Interviewer: The target is the sulfur carrier protein ThiS from Candidatus Pelagibacteraceae: MEIQLNGNAYPLDKECNIDDFLSKLSIDKTKVAVELNKSVVPKDKYSVTKLAHKDVVEIVTFIGGG

The starting antibody Fv, numbered sequentially along each chain, is: VH: QVQLQESGPGLVKPSETLSLTCTVSGGSISGGYYYWGWIRQPPGKGLEWIGSIFYDGSTNYNPSLKSRVTISVDTSKNQFSLKMNSMTAADTAVYYCARERERVIIDDPNVPTSWIGYWGQGTLVTVSS VL: QSALTQPPSVSGAPGQRVAISCTGSSAYLPANGNVHWYQQLPRTAPKLLIYGGSKRPSGVPDRFSGSQSGTSASLVITGLQPEDEADYFCQSLDNSRRVLVFGTGTKVTVL

Backbone model:
């Protein structure tokens, strides 16, 4: 199956939740927000939110203070 | 669709402080994960990023301007603002407000990237005695 | 050098291909997807043209394309049209200082 990840096609072999997906990408989930199909997913829902074929995923960052 | 509109004086005397406000409509400053920025362009010249603010008040500034720039946000009015002290003729420019988006680069997720998705129409500020 | 450098101008006849380079140090171009492009039509605000190195926002024609390799990025316009006469700026994030950096700008003239 395949998703759109930050504007690019990204193959997934199996369904996975957002926690496992971010871990696979080596992304620190405390430094990002995930938008799934244009909606922000609350962090407490990462482990129960599964990615499906043709999902649109954006992984955004926010960095406080300069 | 988000829209941004600059407001403030078009004329500032040398040594005085510029104060500009950007009003955001069609979306909320606190409604997503965006930075809210200011960019300027002297007539006929290139673009210079001034700085940006996140809705929690945290800021990043261009180091060349940091000593005289303050950016602030008022989420209750859905506005953000620029103050720039000690204006000179060299500061004459069109000033743009902007909405910035920052994402990880998937192939190198420790490296962020940031771009401007929406620009205001711009306001000319002339510094003249 | 701490800036992104672009040629000051390029020109082409209608229907031709033009290319605009954007070069800088590895601090500005550390990975693919770190360069974005803006089109500024005369007397207007800039508009996002290409983001993430190669992606086009909705409404941008496919004759505009972007690519990035090493310390260089490129914007290509194929099938050049009179309405493409504008200034074009590349932009990246200087991660070491957390600063958005614009290129020097390129004027495209349609002959």
């Amino acid at each position: 199956m395949e998703i759109q990840l930050n504007g690019n096609a990204y193959p997934l072999d199996k369904e996975c939740n957002i926690d496992d997906f971010l871990s696979k990408l080596s992304i620190d989930k405390t430094k990002v927000a995930v938008e799934l199909n244009k909606s922000v997913v609350p962090k407490d829902k990462y482990s129960v939110t599964k990615l499906a074929h043709k999902d649109v995923v954006e992984i955004v960052t926010f960095i406080g203070g300069g | 669709q988000v829209q941004l509109q600059e407001s403030g004086p078009g004329l500032v005397k040398p040594s005085e402080t510029l104060s500009l406000t950007c009003t955001v409509s069609g979306g909320s400053i606190s409604g997503g994960y965006y930075y809210w920025g200011w960019i300027r362009q002297p007539p006929g010249k290139g673009l210079e990023w001034i700085g940006s603010i996140f809705y929690d008040g945290s800021t990043n500034y261009n180091p060349s301007l940091k000593s005289r720039v303050t950016i602030s946000v008022d989420t209750s009015k859905n506005q953000f603002s620029l103050k720039m002290n000690s204006m000179t003729a060299a500061d004459t420019a069109v000033y743009y407000c902007a909405r910035e988006r920052e994402r990880v680069i998937i192939d190198d997720p420790n490296v962020p990237t940031s771009w401007i998705g929406y620009w205001g129409q711009g306001t000319l500020v002339t510094v003249s005695s | 050098q701490s800036a992104l450098t672009q040629p000051p101008s390029v020109s082409g006849a209608p229907g031709q291909r033009v290319a605009i380079s954007c070069t800088g140090s590895s601090a500005y171009l550390p990975a693919n997807g770190n360069v974005h492009w803006y089109q500024q039509l005369p007397r207007t605000a800039p508009k996002l043209l290409i983001y993430g190195g190669s992606k086009r926002p909705s409404g941008v024609p496919d004759r505009f394309s972007g690519s990035q390799s090493g310390t260089s990025a490129s914007l290509v316009i194929t099938g050049l049209q009179p309405e493409d006469e504008a200034d074009y700026f590349c932009q990246s994030l200087d991660n070491s200082r957390r600063v958005l950096v614009f290129g020097t700008g390129t004027k495209v003239t349609v002959l």

Designer: Nothing here is measured; every structure and every change in binding is a model's prediction.

Interviewer: Is the interaction likely to be reinforced by VH glycine in place of Tyr33, leucine in place of Arg101 and tryptophan in place of Arg103?

Designer: No, likely badly undermined. In the starting design, Tyr33 covers the target's Ala33, Val40, Val60 and Phe62. Arg101 forms salt bridges with target Glu35 and Glu58, and Arg103 also pairs with Glu58. The candidate removes that ring and both charges, and has no reliable docking arrangement, so I cannot apportion the damage.

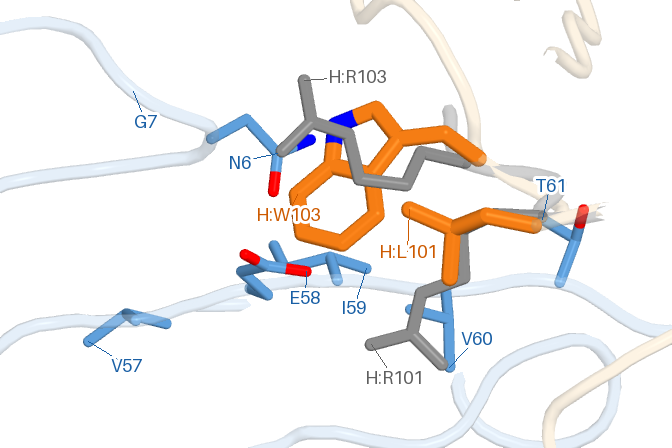
VH tryptophan in place of Arg103 and leucine in place of Arg101, overlaid on the earlier pose near target Asn6, Glu58 and Val60, with old side chains gray, new ones orange and target residues blue. Only one of the repeated predictions is pictured each time, with dashes for its possible hydrogen bonds; the description keeps to bonds found in a majority of the models.

Interviewer: Should I expect VH valine in place of Tyr33 to leave binding intact, or change it?

Designer: Expect a change for the worse. Valine keeps target Ala33 and Val60 and adds a backbone hydrogen bond to Glu35, but no longer reaches Val40 or Phe62. In this setting, the lost hydrophobic coverage seems to outweigh the new bond.

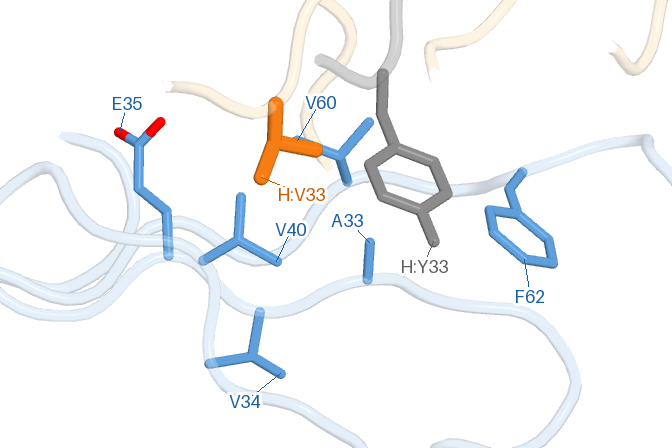
VH valine in place of Tyr33, with target Ala33, Glu35, Val40, Val60 and Phe62.

Interviewer: With VH phenylalanine in place of Tyr33, tyrosine in place of Phe54 and lysine in place of Arg101, would one anticipate predicted binding to fall below the incumbent's?

Designer: Yes, weaker binding is predicted. Both new rings lose target Phe62, with Tyr54 shifting to Ile63. Lys101 stays positive but loses the salt bridges, and backbone bonds to target Asn6, Gly7 and Thr61 disappear elsewhere. Arginine's longer, broader tip may suit the glutamates better, though that mutation is not isolated.

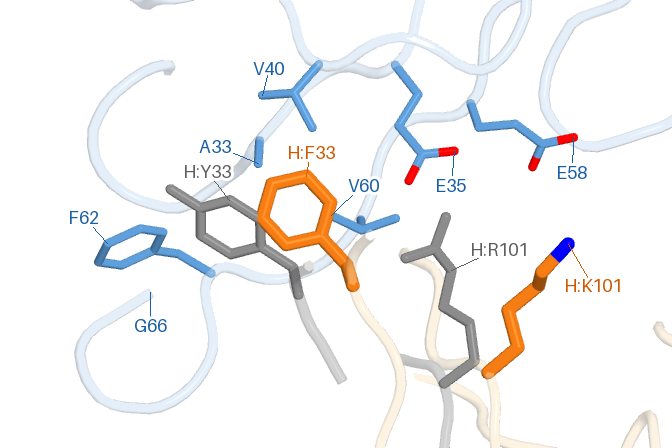
VH phenylalanine in place of Tyr33 and lysine in place of Arg101, with target Glu35, Glu58, Val60 and Phe62.

Interviewer: If we swap in VH alanine in place of Phe54, glutamine in place of Arg101 and isoleucine in place of Arg103, does the binder hold on any differently?

Designer: Yes, it is predicted to lose much of its hold, with no dependable placement on the target. Alanine lacks the ring that meets target Phe62, and neither of the other replacements can form a salt bridge. Any of these losses could contribute.

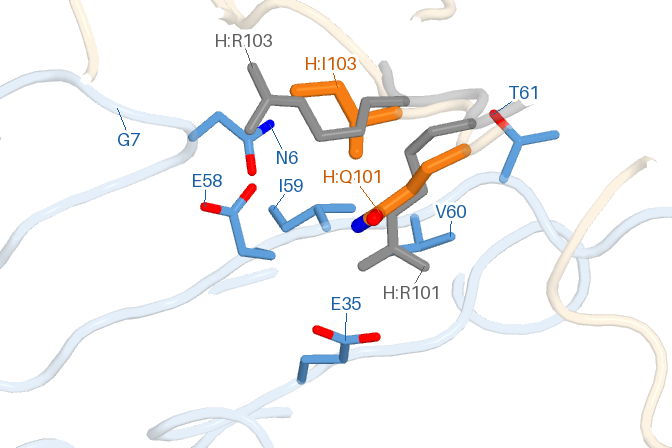
VH isoleucine in place of Arg103 and glutamine in place of Arg101, with target Asn6, Glu35, Glu58 and Val60.

Interviewer: Are VH histidine in place of Tyr33, glutamine in place of Ser58 and glycine in place of Thr59 likely to reinforce the interaction?

Designer: No, they likely undermine it severely. Histidine brings a smaller, more polar ring to a hydrophobic patch. In the incumbent, Ser58 only skirts the target's tail, while Thr59 bonds backbone to backbone with target Gly66, an arrangement flexible glycine might loosen. The candidate's position is too uncertain to check either idea.

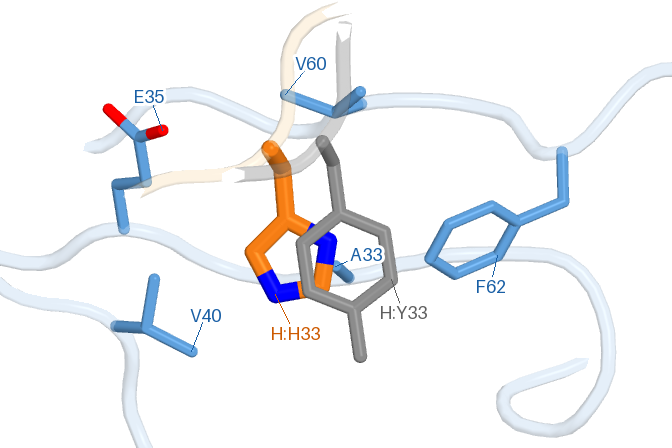
VH histidine in place of Tyr33, with target Ala33, Val40, Val60 and Phe62.

Interviewer: Should I expect binding to change with VH valine in place of Tyr33, VH leucine in place of Arg103 and VL histidine in place of Arg98?

Designer: Yes, expect a change for the better, and all three carry forward in a new incumbent. Val33 again meets target Ala33 and Val60 and bonds to Glu35. Leu103 gives up the Glu58 salt bridge and a bond to the target's Asn6 backbone, but still rests against Asn6 and Val60. VL His98 reaches target Ile63, where arginine had no lasting contact, while VL Lys55 loses its bonds to target Gly7 and Asn8. Since valine alone fares worse, the gain presumably comes from the other mutations or the combination.

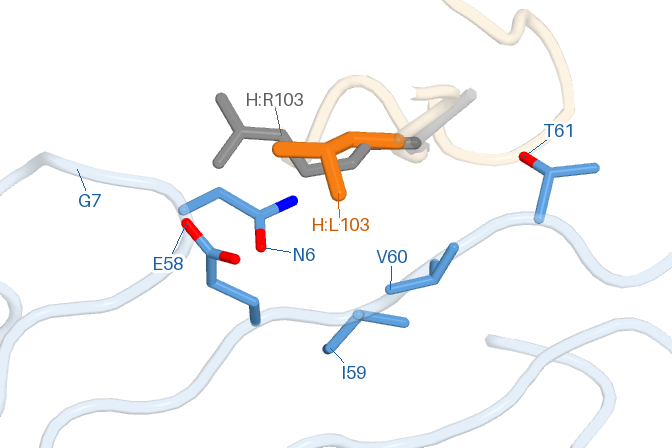
VH leucine in place of Arg103, with target Asn6, Glu58, Ile59 and Val60.

Interviewer: Would one anticipate a drop in predicted binding from VH glutamine in place of Tyr35 and serine in place of Leu103?

Designer: Yes, a drop is predicted. Tyr35 hydrogen-bonds to the target backbone at Thr61 and Ile63, whereas glutamine only grazes that stretch. Ser103 trades leucine's packing for bonds to target Asn6 and Ile59. Meanwhile VH Arg101 loses target Glu58, and VH Val104 loses its backbone pairing with target Ile59. The new polar contacts apparently do not repay these losses.

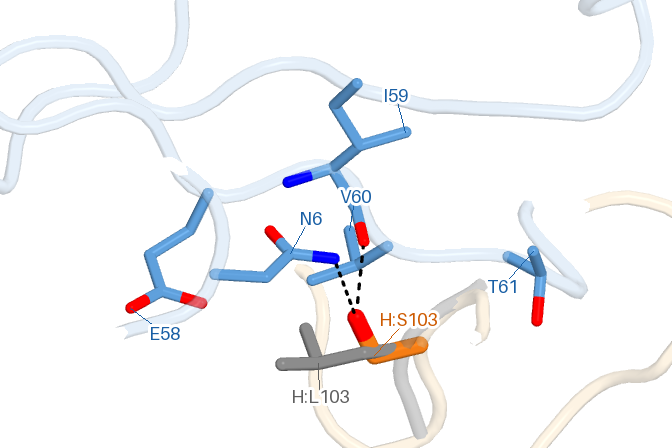
VH serine in place of Leu103, with target Asn6, Ile59 and Val60.

Interviewer: With VH serine in place of Asn60 and aspartate in place of Leu103, does the binder hold on differently?

Designer: Yes, the predicted hold is far weaker, and no convincing complex emerges. Asn60 is only at the fringe of target Ile63. Aspartate is the stronger suspect, though not isolated, because it would put a negative charge beside the target's hydrophobic Val60 and acidic Glu58.

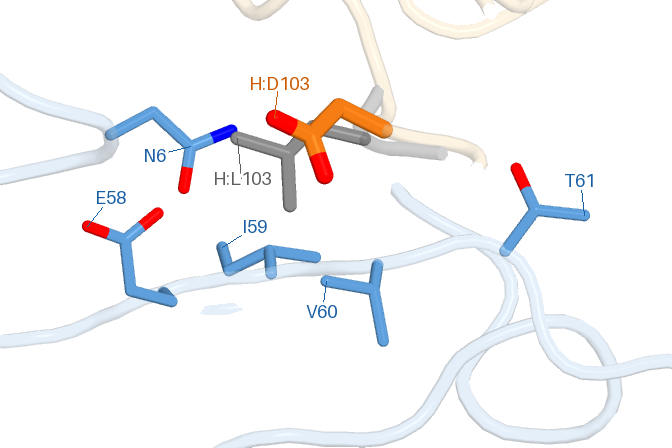
VH aspartate in place of Leu103, with target Asn6, Glu58 and Val60.

Interviewer: Is the interaction likely to be reinforced by VH glutamine in place of Pro109 and VL tyrosine in place of Lys55?

Designer: No, likely undermined. Proline sits against target Ile27, a nonpolar contact that glutamine gives up. Tyr55 bonds to target Asn8 and leans against it, replacing lysine's bond to the Asn6 backbone. VH Ile106 also shifts from target Asn6 toward Leu25, and VH Asn110 bonds to that leucine's backbone, so the CDR-H3 loop may be settling less favorably.

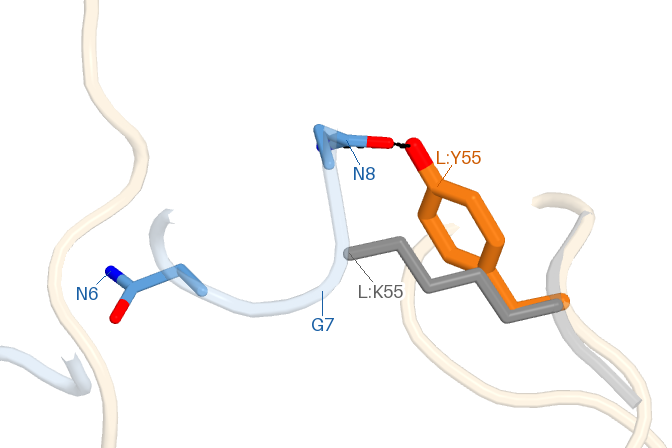
VL tyrosine in place of Lys55, with target Asn6, Gly7 and Asn8.

Interviewer: Should I expect VH glycine in place of Ser58 to leave binding intact, or change it?

Designer: Expect it to stay about intact, so the incumbent stands. Serine brushes target Ile63 and Gly64, and glycine brushes Gly65 and Gly66. Such glancing contact with a glycine-rich tail probably contributes little either way.

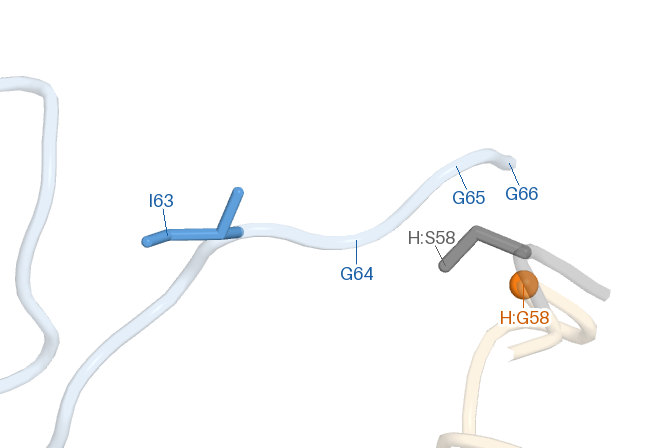
VH glycine in place of Ser58, with target Ile63 through Gly66.

Interviewer: Would one anticipate predicted binding to weaken with VH arginine in place of Tyr35, glutamate in place of Arg101 and leucine in place of Ile106?

Designer: Yes, far weaker binding is predicted, without a trustworthy docked structure. Glu101 would face target Glu35 and Glu58, plausibly turning attraction into repulsion. But Tyr35's bonds to the target backbone and Ile106's fit against target Leu5 and Asn6 are also at stake, so charge reversal cannot take all the blame.

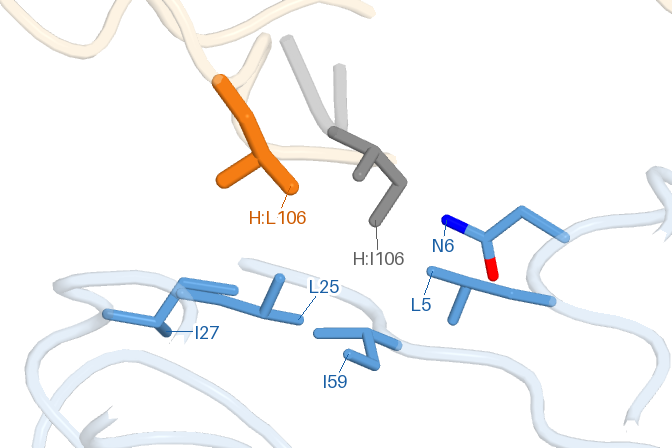
VH leucine in place of Ile106, with target Leu5, Asn6, Leu25, Ile27 and Ile59.

Interviewer: If we swap in VH isoleucine in place of Gly32, does the binder hold on any differently?

Designer: Not really; the prediction is much the same, and the mutation is not kept. Glycine hardly meets target Glu35, while isoleucine lies against Ala33, Val40 and Phe62. That looks like a good hydrophobic match, and the contacts do not explain why it brings no gain.

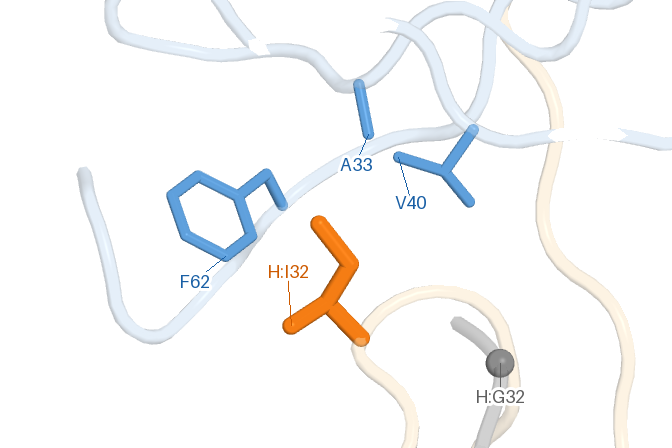
VH isoleucine in place of Gly32, with target Ala33, Val40 and Phe62 and the old binder overlaid on the new pose.

Interviewer: Are VH phenylalanine in place of Tyr35 and asparagine in place of Asp56 likely to reinforce the interaction?

Designer: No, they likely leave it as is, and the incumbent stays. Phenylalanine loses the hydrogen bonds to the target backbone but keeps its ring against target Ile63. Position 56 remains marginal, near target Gly64, and VH Arg101 gains contact with target Val60. This suggests the hydroxyl at position 35 is dispensable here.

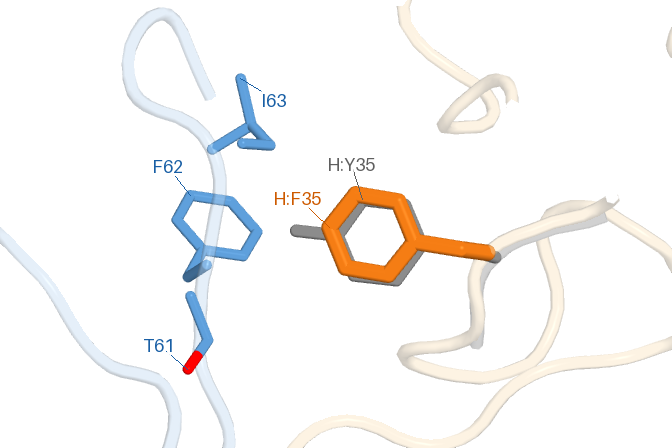
VH phenylalanine in place of Tyr35, with target Thr61, Phe62 and Ile63.

Interviewer: Should I expect VH serine in place of Ile106 to change binding?

Designer: Yes, expect a large change for the worse. Isoleucine nestles against target Leu5 and Asn6, and serine exchanges that for a hydrogen bond to Asn8. This mutation comes alone, so it is good evidence that the position needs nonpolar bulk, which a small polar group cannot replace.

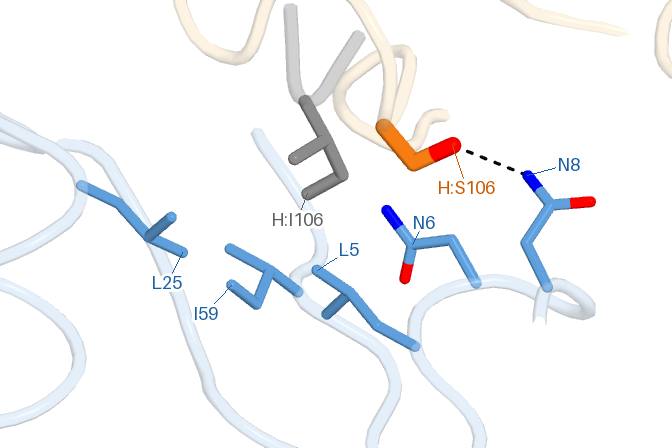
VH serine in place of Ile106, with target Leu5, Asn6, Asn8, Leu25 and Ile59.

Interviewer: Would one anticipate a drop in predicted binding from VH leucine in place of Phe54 and leucine in place of Val111?

Designer: No, better binding is predicted, and both mutations enter the incumbent. Leu54 keeps the contact with target Phe62, which VH Val33 now reaches too. Position 111 has no persistent target contact before or after. The smaller Leu54 may let Phe62 settle in better, or Leu111 may support its loop; this candidate cannot separate the two.

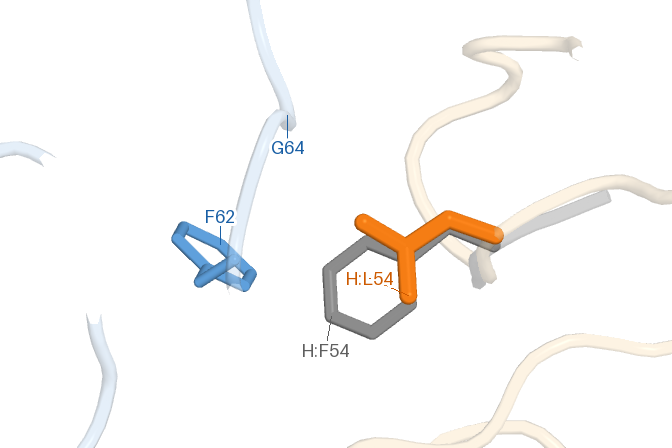
VH leucine in place of Phe54, with target Phe62 and Gly64.

Interviewer: With VH alanine in place of Pro112, does the binder hold on differently?

Designer: Yes, it is predicted to hold on better, and this becomes the incumbent. Both residues only skim target Thr61, but VH Glu102 gains a hydrogen bond to that threonine. The benefit is probably indirect: removing proline's backbone constraint may let CDR-H3 position Glu102 better.

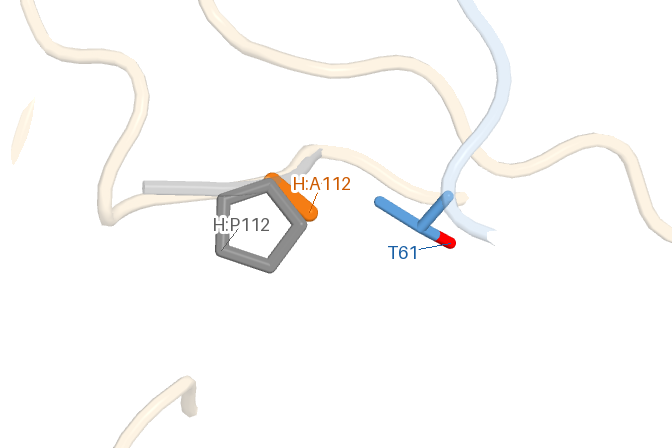
VH alanine in place of Pro112, with target Thr61.

Interviewer: Is the interaction likely to be reinforced by VH histidine in place of Tyr55 and methionine in place of Ile106?

Designer: No, likely greatly undermined. Histidine loses tyrosine's contact with target Phe62. Methionine keeps target Leu5 and Asn6 and extends to Leu25 and Ile59, while VH Tyr35 and VL His98 gain contacts with target Ile63. Losing the Phe62 contact could outweigh all this, or flexible methionine could fit less well than branched isoleucine.

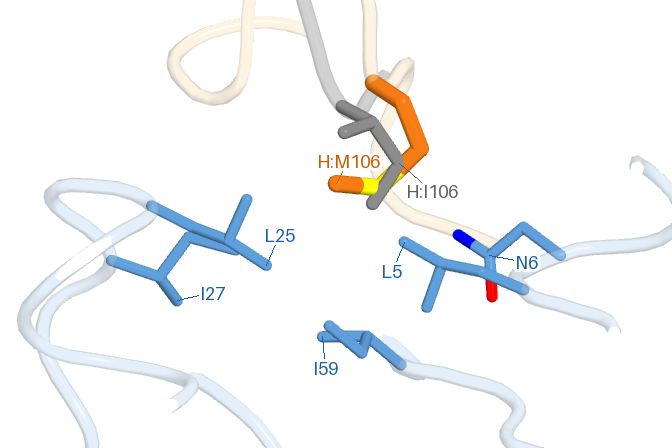
VH methionine in place of Ile106, with target Leu5, Asn6, Leu25 and Ile59.

Interviewer: Which design comes out best overall?

Designer: The one carrying VH Val33, Leu54, Leu103, Leu111 and Ala112 with VL His98. It has a confidently modelled interface and is predicted to bind far better than the start: VH: QVQLQESGPGLVKPSETLSLTCTVSGGSISGGVYYWGWIRQPPGKGLEWIGSILYDGSTNYNPSLKSRVTISVDTSKNQFSLKMNSMTAADTAVYYCARERELVIIDDPNLATSWIGYWGQGTLVTVSS VL: QSALTQPPSVSGAPGQRVAISCTGSSAYLPANGNVHWYQQLPRTAPKLLIYGGSKRPSGVPDRFSGSQSGTSASLVITGLQPEDEADYFCQSLDNSRHVLVFGTGTKVTVL

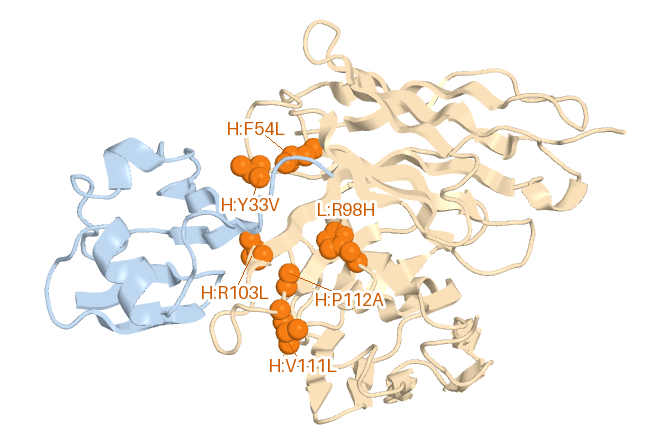
The final complex, with the target pale blue, the binder pale orange and side chains that differ from the start as orange spheres.

Interviewer: What does this target want from a binder?

Designer: The predictions favor a CDR-H3 whose Glu102 and Val104 pair backbone to backbone with target Thr61 and Ile59, alongside Arg101 bridging target Glu35 and Glu58. Around that, they favor nonpolar contacts: VH Ile106 against target Leu5, Leu103 and Val33 against Val60, Pro109 against Ile27, and Leu54 and Tyr55 against Phe62. VH position 35 appears to accept either tyrosine or phenylalanine, and alanine is preferred to proline at 112.

The clearest thing to avoid is a small polar residue at VH 106. Replacing VH Arg101, or putting serine or aspartate at VH 103, also looks unfavorable, though only in combination with other mutations. Extra contacts alone do not ensure better predicted binding.